Scientist: The target is a DUF4262 domain-containing protein from Micromonosporaceae.

Target sequence: MRGRNWQPTERTGGPIDEVFDNLRQNIPHLLIERLDVTHPSDDDNVYFLGVSPRPDLVQIDTAPHGQPPFIIEADQRIVTDDPLHAATTTRAWLDQLTA

Starting antibody Fv, numbered sequentially along each chain: VH: DVQLQESGPSLVKPSQTLSLTCSVTGDKIRSYSWSWIRKFPGNRLEYMGYVSVKGDIYYNPSLKSRISITRDTSKNQYYLDLNSVTTEDTATYYCANTGDGYWGQGTLVTVSA VL: DIVLTQSPATLSVTPGNSVSLSCRASQSVDNKLHWYQQKSHESPRLLIKAASTRLSGIPSRFSGSGSGTDFTLSINSVETEDFGMYFCQQAASVNLTFGGGTKLEIK

Predicted starting complex, target first:
Amino acid sequence: MRGRNWQPTERTGGPIDEVFDNLRQNIPHLLIERLDVTHPSDDDNVYFLGVSPRPDLVQIDTAPHGQPPFIIEADQRIVTDDPLHAATTTRAWLDQLTA
Amino acid sequence: DVQLQESGPSLVKPSQTLSLTCSVTGDKIRSYSWSWIRKFPGNRLEYMGYVSVKGDIYYNPSLKSRISITRDTSKNQYYLDLNSVTTEDTATYYCANTGDGYWGQGTLVTVSA
Amino acid sequence: DIVLTQSPATLSVTPGNSVSLSCRASQSVDNKLHWYQQKSHESPRLLIKAASTRLSGIPSRFSGSGSGTDFTLSINSVETEDFGMYFCQQAASVNLTFGGGTKLEIK
Repeated sequence: MRGRNWQPTERTGGPIDEVFDNLRQNIPHLLIERLDVTHPSDDDNVYFLGVSPRPDLVQIDTAPHGQPPFIIEADQRIVTDDPLHAATTTRAWLDQLTA
Repeated sequence: DVQLQESGPSLVKPSQTLSLTCSVTGDKIRSYSWSWIRKFPGNRLEYMGYVSVKGDIYYNPSLKSRISITRDTSKNQYYLDLNSVTTEDTATYYCANTGDGYWGQGTLVTVSA
Repeated sequence: DIVLTQSPATLSVTPGNSVSLSCRASQSVDNKLHWYQQKSHESPRLLIKAASTRLSGIPSRFSGSGSGTDFTLSINSVETEDFGMYFCQQAASVNLTFGGGTKLEIK
């Protein structure tokens, strides 16, 4: 397994927590997994988001401690510092990928 | 079930570029880190480099500017280019994700005039 | 580079007996040490990760121990299918390295 469930009670302490809170409130059955690092050059500031039963539709990378910039990638890729922009984009892409 | 398969030439002449492709099936490569590893005659293993989940590239310093590793997530493939080869580059080349224990079956590349 | 020294280079054993393979690192790798088995004409097979964590499907006769610079792979009651090469590999440094290997052969 490349990642583990990122539980609703888990916090990075940074703005990505607001993004996840927003997405969980607005998307039923949202799945968030956080990367399990297996190589020393990688870091675990990588998240895989999906909607049950599809666990890996959108990837979000952050700086340490859940800080921007946020890199959001699926079929397209954007970079943003704004938690609201990250949330709305991720929601839009999840909606499209599950339509 | 993740599977890896190396493809490319088995014979390369000195001074040429060795180019290999790793094709991955069973999962998306963007979700893992992927490596190139080679085994020399005499059973010595060398870690050549890797591409991370974030797409960052690391090269073994012993290979310096001779090596290039790239990834194409749309094709679910990643690649090795090794420039200016010599007979000392003769080895079996593997693509792998070593953290989860996924390895290709390996491809022997002989560098010979 | 972190040098991994494996000993012995060759280990001859009668099936049913137990063996221990050593891997020593030139500097601390914490628990970031992995063990592979490679049989002739096969790809390496990951047995143990993070010094002591056995992968799914690996027989319980394999176990790993150690931390820092001294690591041991133990095979309790060796079976004929266990003969082959064993390598340790460190993942503490971005420049990943392998040990020179131990050949396990029938006595």

Colleague: All structures and binding outcomes here are computed predictions, not measurements.

Scientist: What does H:S31G+L:A92Y do? In CDR-H1, H:S31 touches target R2 and F48 and hydrogen-bonds to D56. In CDR-L3, L:A92 grazes target P40.

Colleague: Predicted affinity increases greatly, making this mutant the baseline. H:G31 hydrogen-bonds through its backbone to target R2 and Q59, and the H:V53 backbone also reaches Q59. H:D27 loses its salt bridge to R2 but escapes the like-charged D56. L:Y92 still only grazes P40. Glycine may let the loop settle closer, though neither replacement is tested alone.

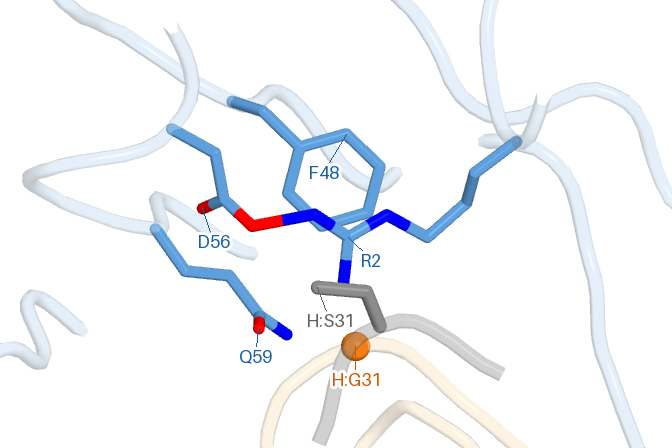
H:S31G near target R2, F48, D56 and Q59, with the old side chain gray, the new orange and target residues blue. The close-ups each come from a single predicted structure, whose polar contacts are dashed; the text follows the consensus of the predictions, so the two can differ.

Scientist: And H:Y50F? This CDR-H2 tyrosine rests against target loop residues H39 and S41.

Colleague: Predicted affinity decreases. Phenylalanine keeps both contacts, while H:K54 loses touch with target N45. Perhaps a ring without its hydroxyl suits this polar spot less well, but the contacts don't settle it.

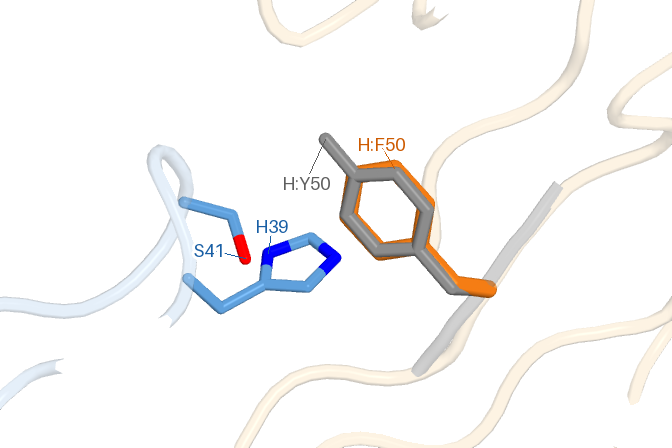
H:Y50F beside target H39 and S41.

Scientist: What about H:R30F+H:Y58M? H:R30 forms a salt bridge with target D56, hydrogen-bonds to Q59 and touches E73. H:Y58 lies against target S41.

Colleague: The pair decreases predicted affinity. H:F30 touches target L57, V58, Q59 and A74 but loses the salt bridge, and H:M58 has no stable contact. Nonpolar packing may be a poor substitute for charge pairing on this acidic patch.

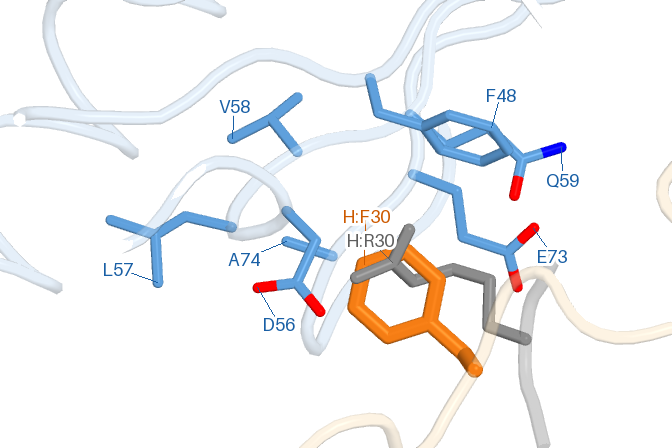
H:R30F with target D56, L57, V58, Q59, E73 and A74.

Scientist: How does H:Y32N+L:L96R fare? H:Y32 leans on target R2, and L:L96 on P40.

Colleague: Predicted affinity decreases sharply. L:R96 touches target H39 and forms a salt bridge with D42, but the binding pose shifts. H:N32 loses R2, and H:Y50 leaves H39 and S41. One new charge pair apparently cannot repay the disturbed packing.

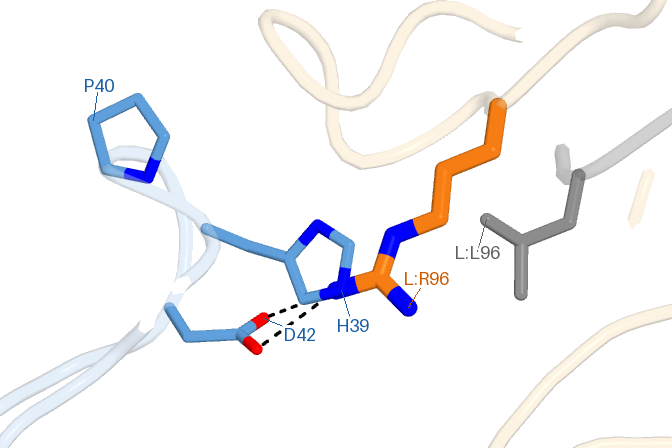
L:L96R near target H39, P40 and D42.

Scientist: Take H:S52H. This CDR-H2 serine just brushes target S41 and D42.

Colleague: There is a large decrease in predicted affinity. Histidine hydrogen-bonds to target D42 and the D43 backbone, but neighboring H:V53 loses its packing and backbone bond with D42. The ring probably crowds a spot that needs a small residue.

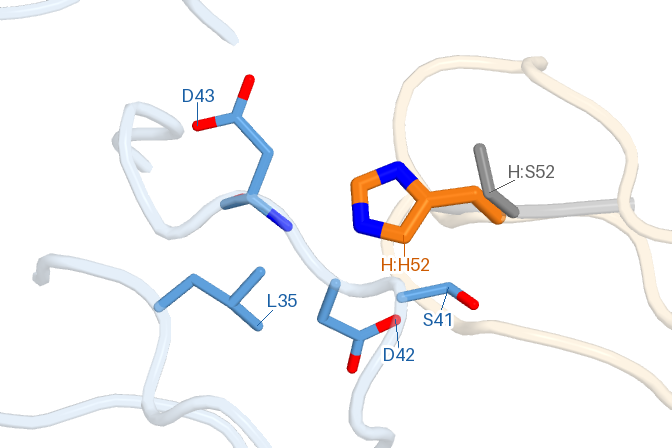
H:S52H with target S41, D42 and D43.

Scientist: What if H:Y58S alone replaces the tyrosine touching target S41?

Colleague: Predicted affinity is essentially unchanged, and the baseline stays. Serine makes no lasting contact, so the ring seems dispensable. That points to H:R30F as the likelier cost in the earlier pair.

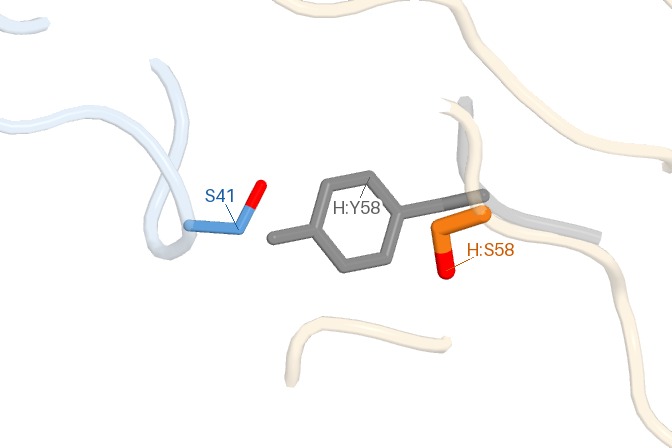
H:Y58S beside target S41.

Scientist: And H:R30K+H:Y58F+L:V94S? H:R30 engages target D56, Q59 and E73, H:Y58 meets S41, and L:V94 sits against P40 and S41.

Colleague: Predicted affinity decreases steeply. Lysine retains E73 but loses D56 and Q59, H:F58 makes no stable contact, and L:S94 only skims S41. Positive charge may not suffice without arginine's branched hydrogen-bonding head, although losing the valine could matter too.

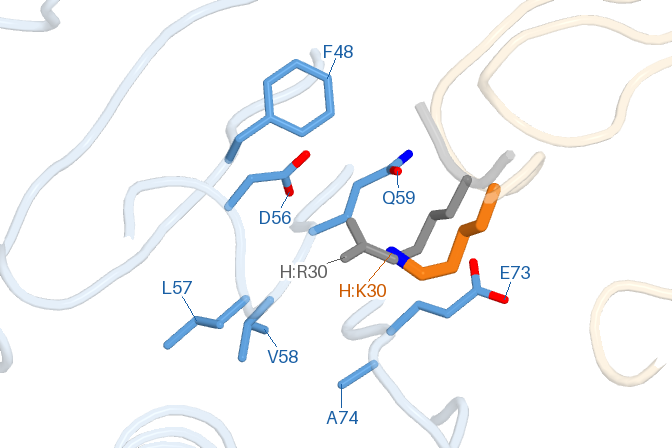
H:R30K with target D56, Q59 and E73.

Scientist: What happens with H:G31R+H:V53I+L:A91S? The H:G31 backbone bonds to target R2 and Q59. H:V53 touches L35, D42 and V46, with backbone bonds to D42 and Q59. L:A91 grazes P40.

Colleague: Together they decrease predicted affinity. H:R31 gains a salt bridge to target D56 but sits near the positive R2. Both heavy-chain positions lose their Q59 bonds, H:I53 loses V46, and L:S91 makes only faint contact. Added bulk may hold the loops off the target's strands.

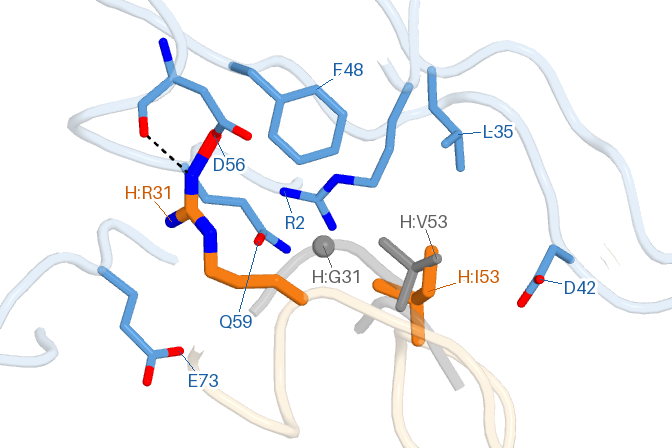
H:V53I and H:G31R near target R2, L35, D42, D56 and Q59.

Scientist: Consider H:Y32W+H:S33I+H:V53F. H:Y32 touches target R2, H:S33 hydrogen-bonds to D42, and H:V53 nestles against L35, D42 and V46.

Colleague: Predicted affinity decreases drastically, and the modelled complex is too uncertain to assign contacts. Three larger side chains may overfill the site, and isoleucine cannot supply serine's hydrogen bond.

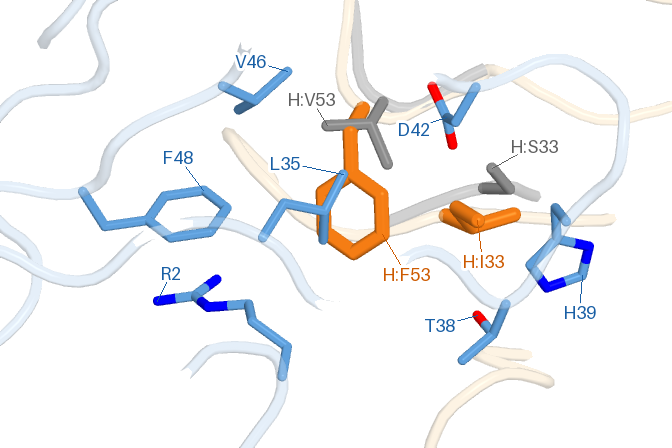
H:V53F and H:S33I with target L35, H39, D42 and V46.

Scientist: How about H:R30N+L:L96R, replacing the partners of target D56 and P40?

Colleague: This brings a large decrease in predicted affinity, with no reliable binding arrangement. Asparagine cannot form arginine's salt bridge, and L:R96 also appears in the mutant whose pose shifts, so either could contribute.

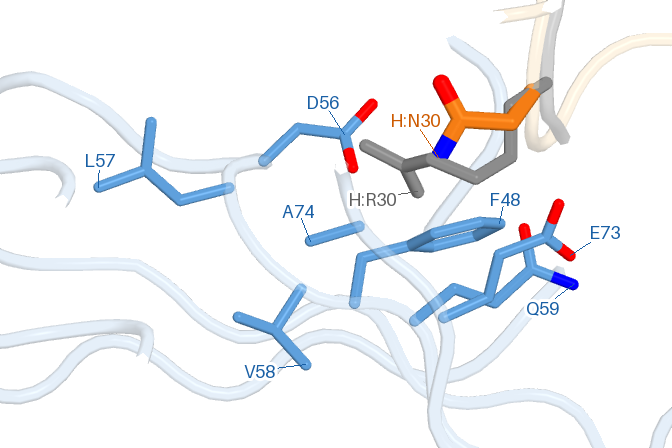
H:R30N near target D56, Q59 and E73.

Scientist: What of H:S33H+H:G99D+L:A91N? H:S33 bonds to target D42, H:G99 in CDR-H3 hardly reaches T38, and L:A91 brushes P40.

Colleague: Predicted affinity increases, and all three enter the baseline. H:H33 lies against target H39 and hydrogen-bonds to S41 and D42. L:N91 settles onto P40, H:D99 lightly touches H39, and H:K28 gains a salt bridge to D56. Fuller polar contact with the target loop plausibly helps, though the credit can't be divided.

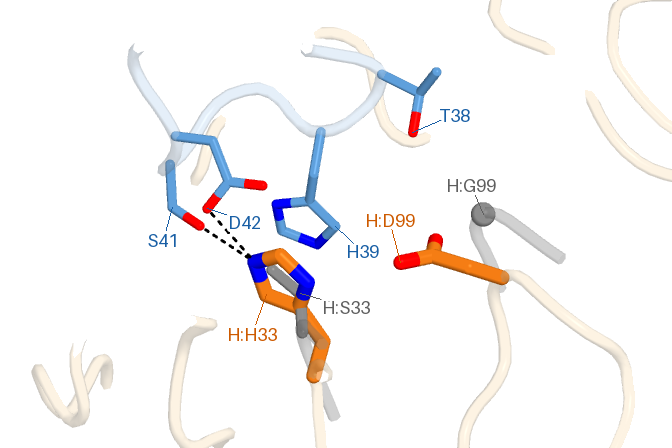
H:S33H and H:G99D with target T38, H39, S41 and D42.

Scientist: And H:Y32R+H:H33S? The tyrosine rests on target R2, while the histidine engages H39, S41 and D42.

Colleague: Predicted affinity decreases markedly. H:R32 puts a positive charge beside target R2, the restored serine finds no stable partner, and H:K28 loses D56. Repulsion and a weaker hold on the loop probably combine.

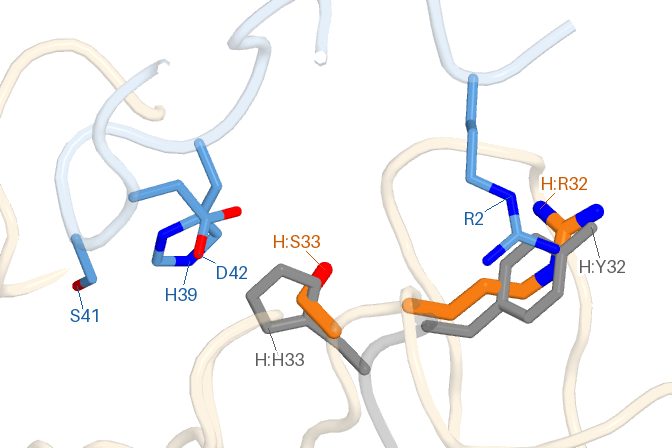
H:H33S and H:Y32R near target R2, H39, S41 and D42.

Scientist: What does H:Y50V do? The tyrosine still contacts target H39 and S41.

Colleague: It increases predicted affinity and joins the baseline. Valine keeps H39, while H:S52 moves against S41, the H:V53 backbone bonds to D42, and H:K54 touches N45. H:K28 loses its salt bridge. Where phenylalanine keeps the bulk, valine may free room for CDR-H2 to close in, although only valine is tried alongside H:H33.

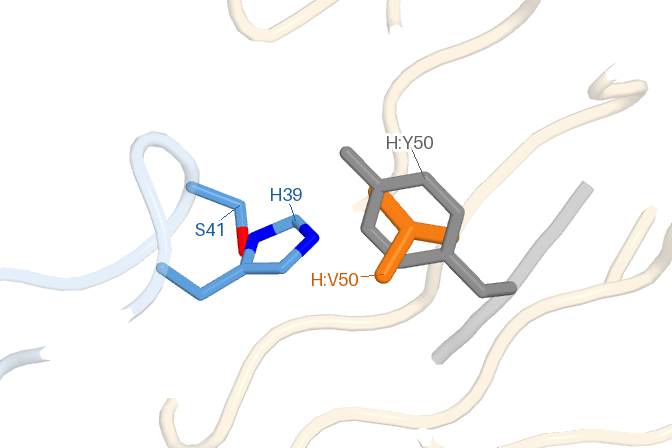
H:Y50V beside target H39 and S41.

Scientist: Take H:R30V+H:D99N+L:S93I. H:R30 pairs with target D56, H:D99 now hydrogen-bonds to T38 and the H39 backbone, and L:S93 skims P40.

Colleague: The decrease in predicted affinity is large. Valine still touches target Q59 and E73 but loses D56, which H:K28 picks up. H:N99 bonds to T38 but not H39, and L:I93 remains marginal. Framework H:T73 also loses its bond to target E73. Removing the arginine is a likely cost, though it isn't isolated.

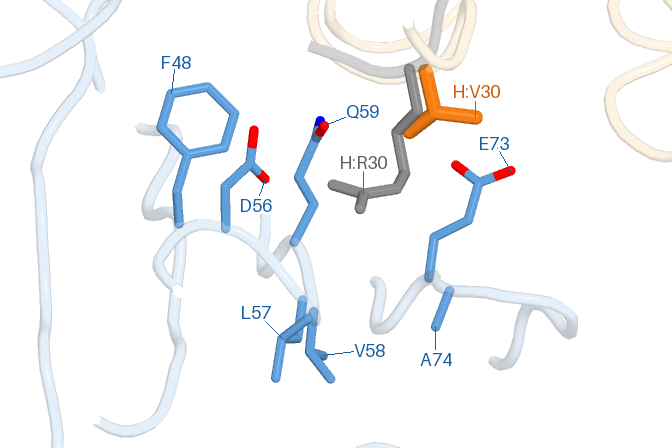
H:R30V with target D56, Q59 and E73.

Scientist: How does H:D99S+L:N91L compare? H:D99 holds target T38 and H39, while L:N91 bonds to the T38 backbone and touches P40.

Colleague: Predicted affinity holds about level, so neither is kept. Serine still hydrogen-bonds to T38, while leucine only brushes the loop. A negative charge at H:99 appears unnecessary.

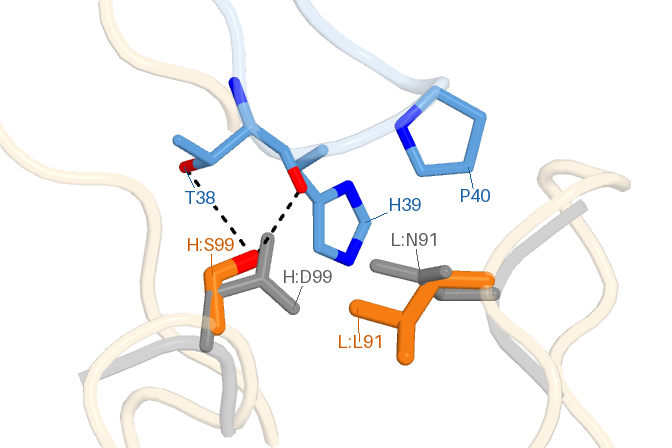
H:D99S and L:N91L near target T38, H39 and P40.

Scientist: And L:Y92W+L:L96Y? L:Y92 grazes target P40, and L:L96 lightly touches H39 and P40.

Colleague: Predicted affinity decreases substantially. Tryptophan remains peripheral. L:Y96 contacts both residues and hydrogen-bonds to H39, but H:D99 loses H39. The larger side chain may disturb the loop's fit between the chains.

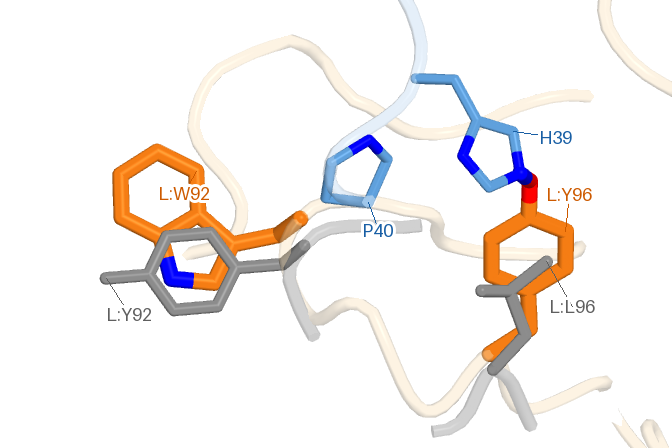
L:L96Y and L:Y92W beside target H39 and P40.

Scientist: Which design comes out best overall?

Colleague: The baseline carrying H:S31G+H:S33H+H:Y50V+H:G99D+L:A91N+L:A92Y. Its predicted affinity is far above the starting design's, and its interface is modelled confidently.

Its sequence is: VH: DVQLQESGPSLVKPSQTLSLTCSVTGDKIRGYHWSWIRKFPGNRLEYMGVVSVKGDIYYNPSLKSRISITRDTSKNQYYLDLNSVTTEDTATYYCANTDDGYWGQGTLVTVSA VL: DIVLTQSPATLSVTPGNSVSLSCRASQSVDNKLHWYQQKSHESPRLLIKAASTRLSGIPSRFSGSGSGTDFTLSINSVETEDFGMYFCQQNYSVNLTFGGGTKLEIK

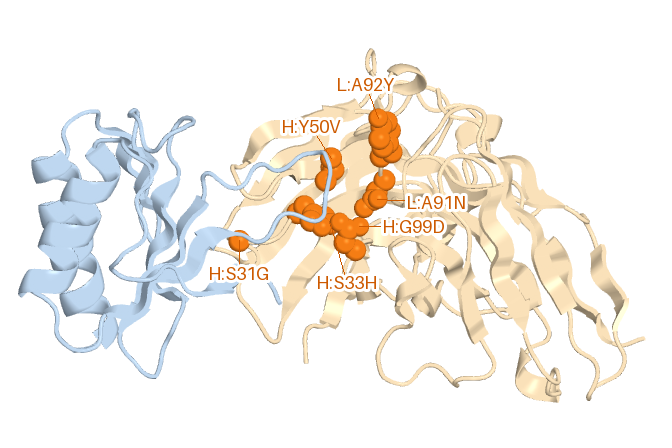
The final complex, with the target pale blue, the binder pale orange and side chains that differ from the start as orange spheres.

Scientist: So what does this target want from a binder?

Colleague: Around target R2, D56, Q59 and E73, the predictions favor arginine at H:30 for the salt bridge, glycine at H:31 for close backbone contact, and tyrosine at H:32 against R2. They favor compact H:V53 against L35 and V46, and retain H:K54 paired with D43.

Along the target's T38 to D42 loop, they favor histidine at H:33, valine at H:50, small serine at H:52, and a small hydrogen-bonding residue at H:99, with L:N91 and L:V94 against P40. H:58 and L:91 seem more forgiving. Several of these preferences rest on combined replacements.

The predictions argue against removing H:R30, placing positive charge beside target R2, or adding bulk at H:52, H:53 or L:96. A new hydrogen bond or salt bridge is not expected to help when it costs the neighbors their fit.